Substitutions in an antibody Fv against a bacterial MpsC domain-containing protein

Target, the bacterial Na+-translocating membrane potential-generating system MpsC domain-containing protein: MEKTRGQLEAQISDAVIRFEKEYMGRGPLETKTYILDDLVVVRLKGVLTRAECQLAESTDAYNGRDLIKRMRHALLEKGRPMLDAIIHDILGTRVKSLHTDLSTITGERIIIFSLESRPEALPE

Starting Fv: VH: QVQLQESGPGLVKPSETLSLTCTVSGFSLRDYFLHWVRQAPGKGLEWLGVINHEGFSAYNTPFTSRLTISVDTSKNQFSLKLSSVTAADTAVYYCARGSYFYPDHWGQGTLVTVSS VL: EIVLTQSPDFQSVTPKEKVTITCRASQSVGTWFHWYQQKPDQSPKLLIKHISDLLSGIPSRFSGSGSGTDFTLTINSLEAEDAATYYCQQFMIITSTFGQGTKLEIK

In silico complex, binder last:
Amino acid sequence: MEKTRGQLEAQISDAVIRFEKEYMGRGPLETKTYILDDLVVVRLKGVLTRAECQLAESTDAYNGRDLIKRMRHALLEKGRPMLDAIIHDILGTRVKSLHTDLSTITGERIIIFSLESRPEALPE
Amino acid sequence: QVQLQESGPGLVKPSETLSLTCTVSGFSLRDYFLHWVRQAPGKGLEWLGVINHEGFSAYNTPFTSRLTISVDTSKNQFSLKLSSVTAADTAVYYCARGSYFYPDHWGQGTLVTVSS
Amino acid sequence: EIVLTQSPDFQSVTPKEKVTITCRASQSVGTWFHWYQQKPDQSPKLLIKHISDLLSGIPSRFSGSGSGTDFTLTINSLEAEDAATYYCQQFMIITSTFGQGTKLEIK
């Protein structure tokens, strides 16, 4: 049975939640995925730990927000092959590039996968 | 057509290092992962690890101290080295191509016996 | 470590019967759950990926179902060529494991 756009989006959200939980060490509070032709946008809320939230709210003496961003960026880059594999396995389309940023104020991460083509698995 | 062929010594002495090579053809290394799986005689399948063309790898937990998987893209070859072998490492060793999550095309397998 | 436990270990079956093989995971594996067939003296063959997605060329008499920790492979009308050992496999994010296998033999 062919999957709907919503089913594909939910499957991606579930996989990214498990990546965050198992590889990053903390599952997000909320995840939403949007498949937009050759782009996949994943929005995760609540990705910071309590310790990271405290560091982000500390004085600028340690530049805590920048430290959190750099650490999280490095971890995601090391884990990028797993994220790319998730998208390829679910959509059948290879990831061309991955773009991401984290807000240390809101604890929100956005991940954007730019695909090589519009997935054929995607319904019209 | 997709081809995977395992090769290496059929007999390895205890405490030595088991070395195998998987030579592949018929697909782009950039698009797939390579898995190593073994099967002791009369037993089930045991996943050993997975690697891609860039050398990104993941290993089954009991093997992290003894197992190394590597790739030589110029030769279309993947390698497995398992150190400090015992009779318990006697098995048919398979290489298999697939996604990160599951192998879908398997080699014929090669029997490696660990014996004095 | 996620342990997959198959049931039964062995089953003697009659052609045209419906056969059910189960696999239970020690914790939830989501949709990263797959089934393989291995005929005697052959390499394993992927039958079903992601719980229920039949691979091209696999007969429609094979089906998969389940969720969370409990999964089932069903052969709706067994044929003699289906005598083989069947393995379940999970691969979440970090590592993969296989079930111990279920051997089907023709009576």

All structures and binding outcomes here were computed, and none came from an assay. Heavy- and light-chain residues carry the prefixes H: and L:, target residues carry none, and numbering is sequential along each chain.

The modelled site was mostly helical. Along one stretch, H:F56 of CDR-H2 lay against P81 and M82, while in CDR-H3, H:Y100 covered M82 and A85 and H:F101 covered A85, I86 and D89. H:Y102 and L:H50 hydrogen-bonded to D89. Along another stretch, L:W32 met A15 and R18, and L:M92, L:I93 and L:I94 together spanned R18, F19 and E22. Salt bridges joined H:D31 to R94 and L:D53 to K3, and H:R30 sat near the like-charged R94. Each mutant was compared with the parent sequence, meaning the best design up to that point.

Looked at H:F56V, and the prediction was much weaker binding. The phenylalanine had rested on both P81 and M82, whereas valine reached only P81. A new backbone hydrogen bond from L:I94 to E22 did not compensate. The broad ring was probably needed to cover this nonpolar patch, and it was retained.

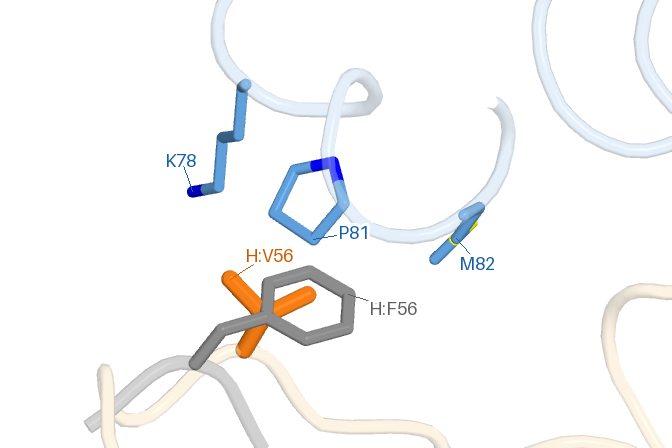
H:F56V with K78, P81 and M82, showing the old side chain in gray, the new one in orange and target residues in blue. These views use one predicted model apiece and draw its polar contacts as dashes; a bond that most other predictions lack is treated as absent in the text.

L:H50K pushed predicted binding upward. This CDR-L2 histidine had touched D89 and hydrogen-bonded to it. Lysine stayed against D89, bonded to its backbone and added a salt bridge, plausibly because it is more reliably charged than histidine. Elsewhere, L:W32 gained contact with I86 and a hydrogen bond to D89, and L:I93 reached M82. The mutant became the parent sequence.

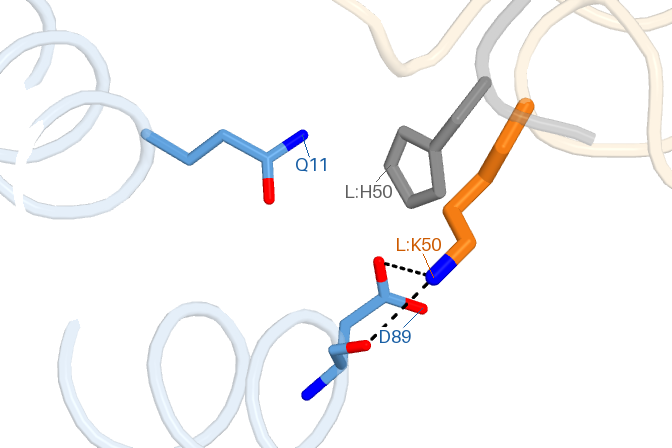
L:H50K with target residues Q11 and D89.

The binder carrying H:F101V underperformed the parent sequence in modelled binding. Where the ring had spanned A85, I86 and D89, valine only grazed D89, and L:W32 also lost its packing there. H:F33 picked up A85 and H:Y100 picked up I86, but these contacts apparently could not replace the ring. The substitution was dropped.

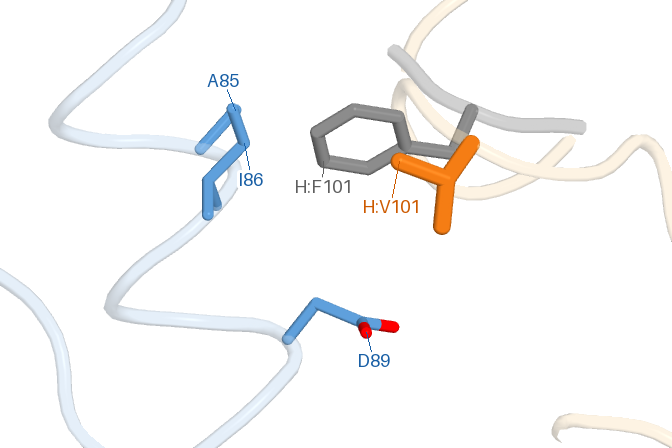
H:F101V with target residues A85, I86 and D89.

The predicted affinity with H:A58L roughly equalled that of the parent sequence. Alanine at this CDR-H2 position had made no lasting contact with the target, and leucine reached M82. Although the two nonpolar side chains were chemically compatible, the added contact brought no clear benefit, and alanine stayed.

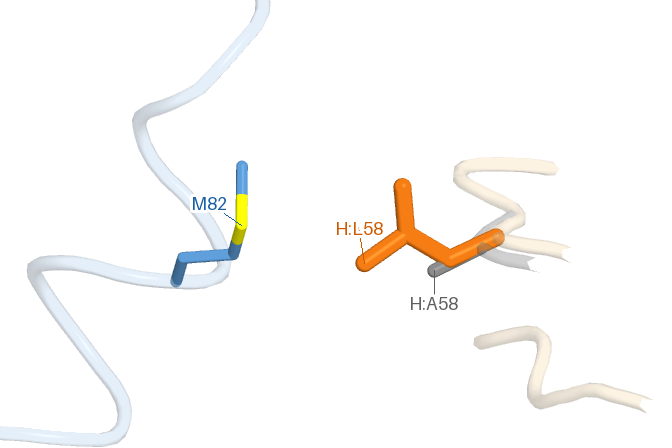
H:A58L with target residue M82.

Incorporating L:I94V left computed affinity about the same. In CDR-L3, valine kept the backbone hydrogen bond and packing with E22 but gave up isoleucine's contact with Y23. That suggested the reach to Y23 contributed little. The parent sequence was unchanged.

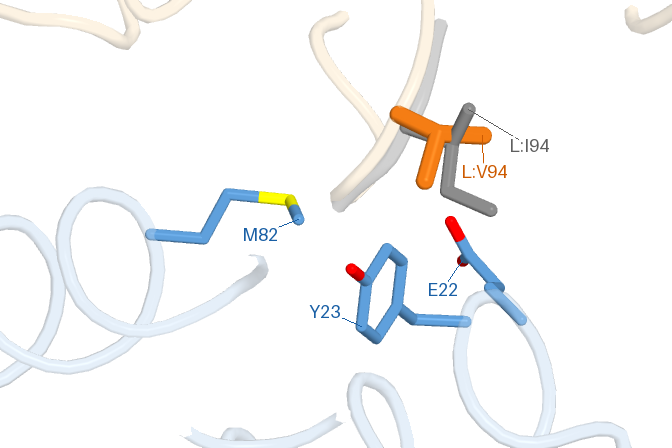
L:I94V with target residues E22, Y23 and M82.

Computed against the parent sequence, L:M92Y came out about flat for binding. Tyrosine leaned on R18 from CDR-L3 as methionine had, so the ring found no new partner. L:W32 lost its packing against I86 and D89, and L:I93 its backbone hydrogen bond to E22, with no evident net cost. Tyrosine was not carried forward.

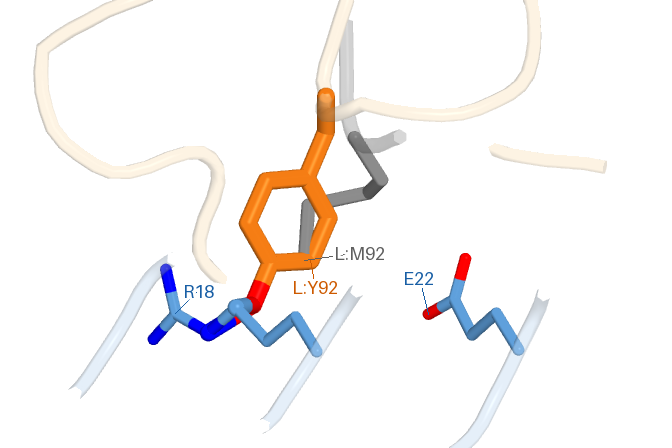
L:M92Y with target residues R18 and E22.

Looked at H:Y100L, and the predicted call was reduced binding. Leucine touched M82 and A85 just as tyrosine had, so the contacts did not explain the decline. A flat ring may have fitted that surface more closely than a branched chain. H:Y100 was kept.

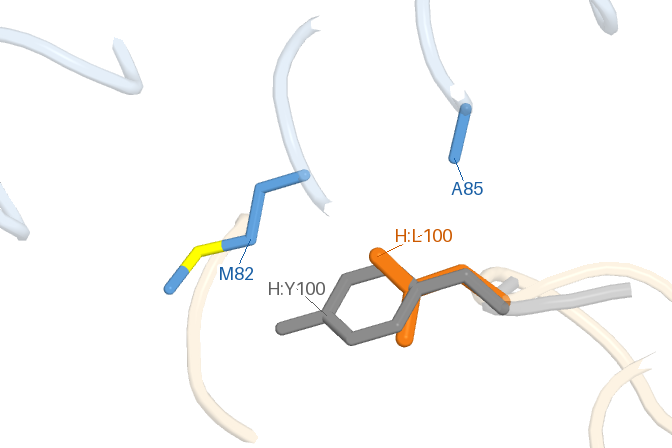
H:Y100L with target residues M82 and A85.

L:I93W moved modelled binding downward. The CDR-L3 isoleucine had contacted R18, F19, E22, M82 and I86, bridging both helical stretches. Tryptophan added A15 and a hydrogen bond to the R18 backbone, but lost M82 and its own backbone bond to E22. Neighbouring L:I94 also lost its hold on E22, while H:Y102 gained a hydrogen bond to D89. The bulky indole may have displaced the loop, and isoleucine remained.

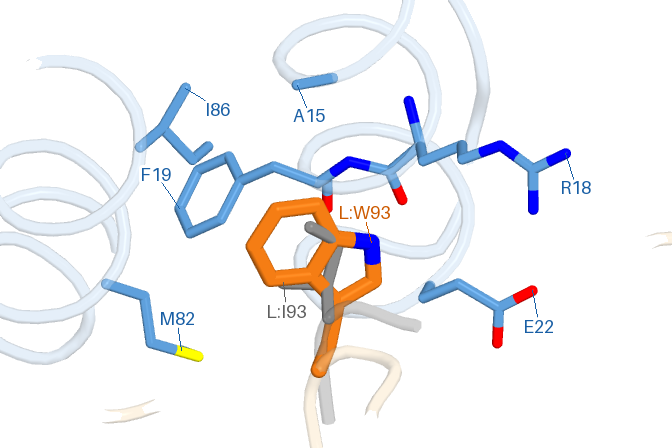
L:I93W with target residues A15, R18, F19, E22, M82 and I86.

The Fv carrying L:M92N was predicted to outperform the parent sequence. Methionine's contact with R18 gave way to a hydrogen bond from asparagine to E22. Meanwhile L:I93 and L:I94 lost their backbone bonds to E22, and L:I93 left M82. Since tyrosine had made little difference here, the gain plausibly came from placing a short polar donor beside the carboxylate. This mutant, which also held L:H50K, became the parent sequence.

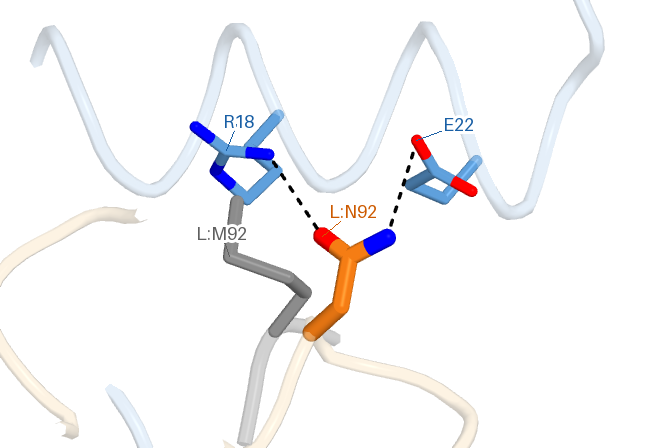
L:M92N with target residues R18 and E22.

The computed affinity with H:F101L trailed that of the parent sequence. Leucine preserved the contacts with I86 and D89 but missed A85. L:W32 no longer packed against D89, and the bond from L:N92 to E22 disappeared. Leucine covered more than valine had, yet nonpolar character alone seemed insufficient, and phenylalanine stayed.

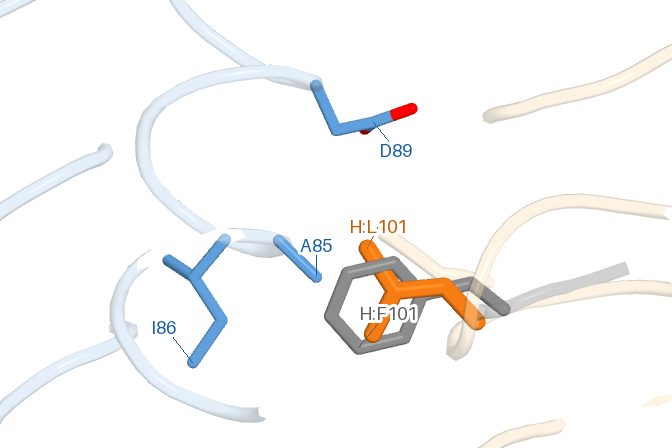
H:F101L with target residues A85, I86 and D89.

Incorporating L:T31I boosted predicted affinity. Threonine in CDR-L1 had only brushed Q11, whereas isoleucine settled against both Q11 and I90. L:S28 also gained a hydrogen bond to R18. The larger, nonpolar side chain probably helped by burying surface on I90. The substitution joined L:H50K and L:M92N in the parent sequence.

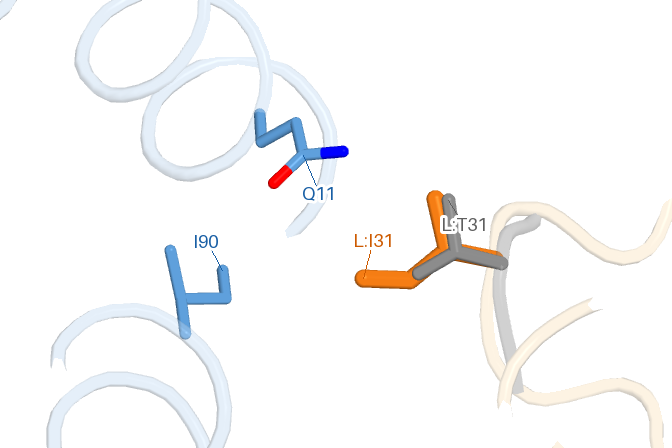
L:T31I with target residues Q11 and I90.

Computed against that parent sequence, H:D31K was roughly neutral for binding. The CDR-H1 aspartate had formed a salt bridge with R94, in a target loop. Lysine instead lay along R94 and made a backbone hydrogen bond to it. Either those contacts offset the charge reversal or the bridge had been worth little. Aspartate was retained.

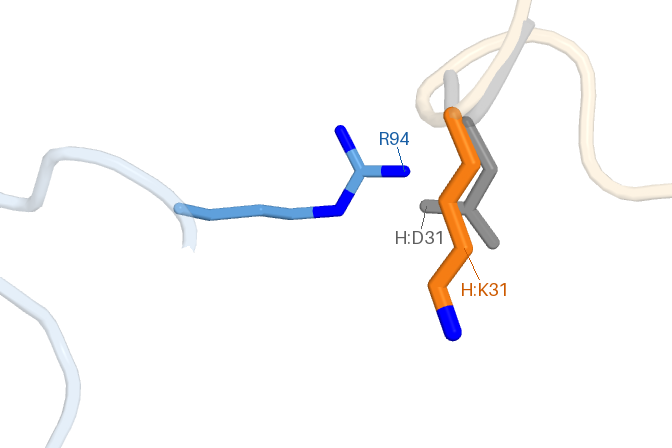
H:D31K with target residue R94.

Looked at H:S99T, and the prediction was essentially no change in binding. Both serine and threonine made only glancing contact with D89 from CDR-H3. H:Y102 lost its hydrogen bond to D89, which suggested that this bond was dispensable here. The substitution was not kept.

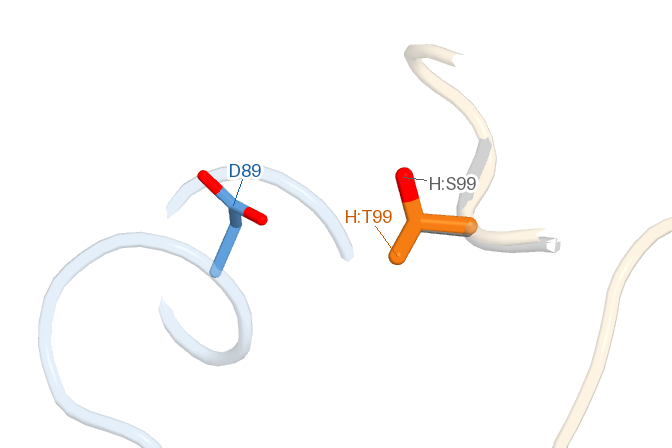
H:S99T with target residue D89.

H:F101I sent predicted binding downward. Isoleucine held on to D89 but lost A85 and I86. The hydrogen bonds from L:S28 to R18 and from L:W32 to D89 went too, as did the contact of L:I31 with I90. In exchange, H:F33 met A85 and L:W32 bonded to D14. As with valine and leucine, the losses extended into the light chain, so the ring may have helped seat both chains. It stayed in place.

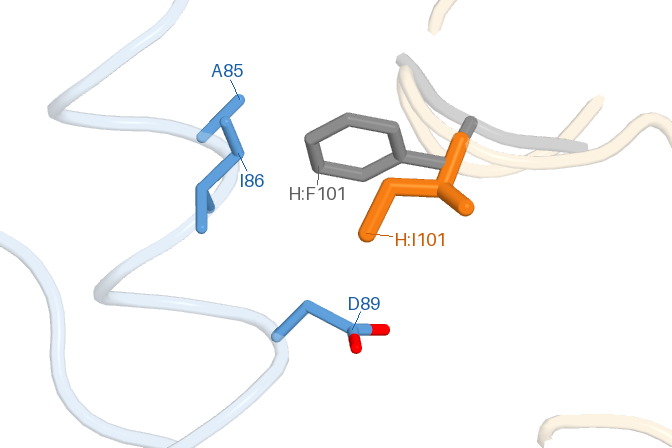
H:F101I with target residues A85, I86 and D89.

The best design overall was L:T31I/L:H50K/L:M92N. It was predicted to bind far better than the starting Fv, and its interface was modelled with confidence.

Final Fv: VH: QVQLQESGPGLVKPSETLSLTCTVSGFSLRDYFLHWVRQAPGKGLEWLGVINHEGFSAYNTPFTSRLTISVDTSKNQFSLKLSSVTAADTAVYYCARGSYFYPDHWGQGTLVTVSS VL: EIVLTQSPDFQSVTPKEKVTITCRASQSVGIWFHWYQQKPDQSPKLLIKKISDLLSGIPSRFSGSGSGTDFTLTINSLEAEDAATYYCQQFNIITSTFGQGTKLEIK

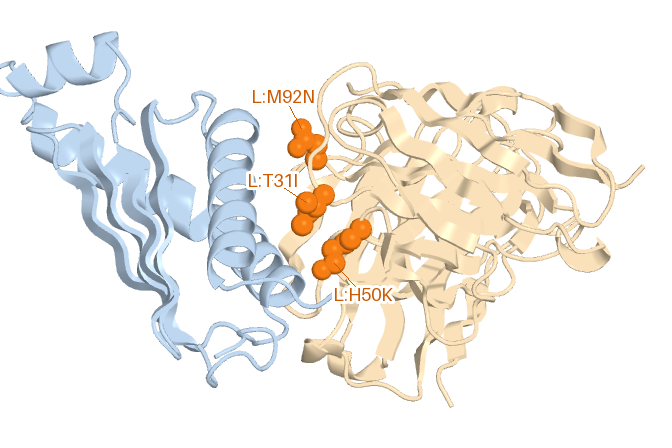
The whole final complex, with the target in pale blue, the binder in pale orange and the side chains of L:T31I/L:H50K/L:M92N as orange spheres.

Taken together, the predictions favored aromatic cover for the nonpolar surface formed by P81, M82, A85 and I86, supplied by H:F56, H:Y100 and H:F101. In the light chain they favored medium-sized nonpolar side chains, with L:I31 against Q11 and I90 and L:I93 against R18, F19 and I86. The target's acidic residues were best met by a positive charge, L:K50 at D89, and a short hydrogen-bond donor, L:N92 at E22. L:W32 contacted A15, I86, D89 and I90 in the final model, but it was never varied, so its requirements remained untested.

The predictions argued against replacing H:F56, H:Y100 or H:F101 with smaller aliphatic residues, and against enlarging L:I93 to tryptophan. They were largely indifferent to H:D31K, H:A58L, H:S99T, L:M92Y and L:I94V, so a contact gained or lost was not in itself a reliable guide. What they favored was keeping the heavy-chain rings while matching the light-chain side chains to the acidic and nonpolar residues they faced.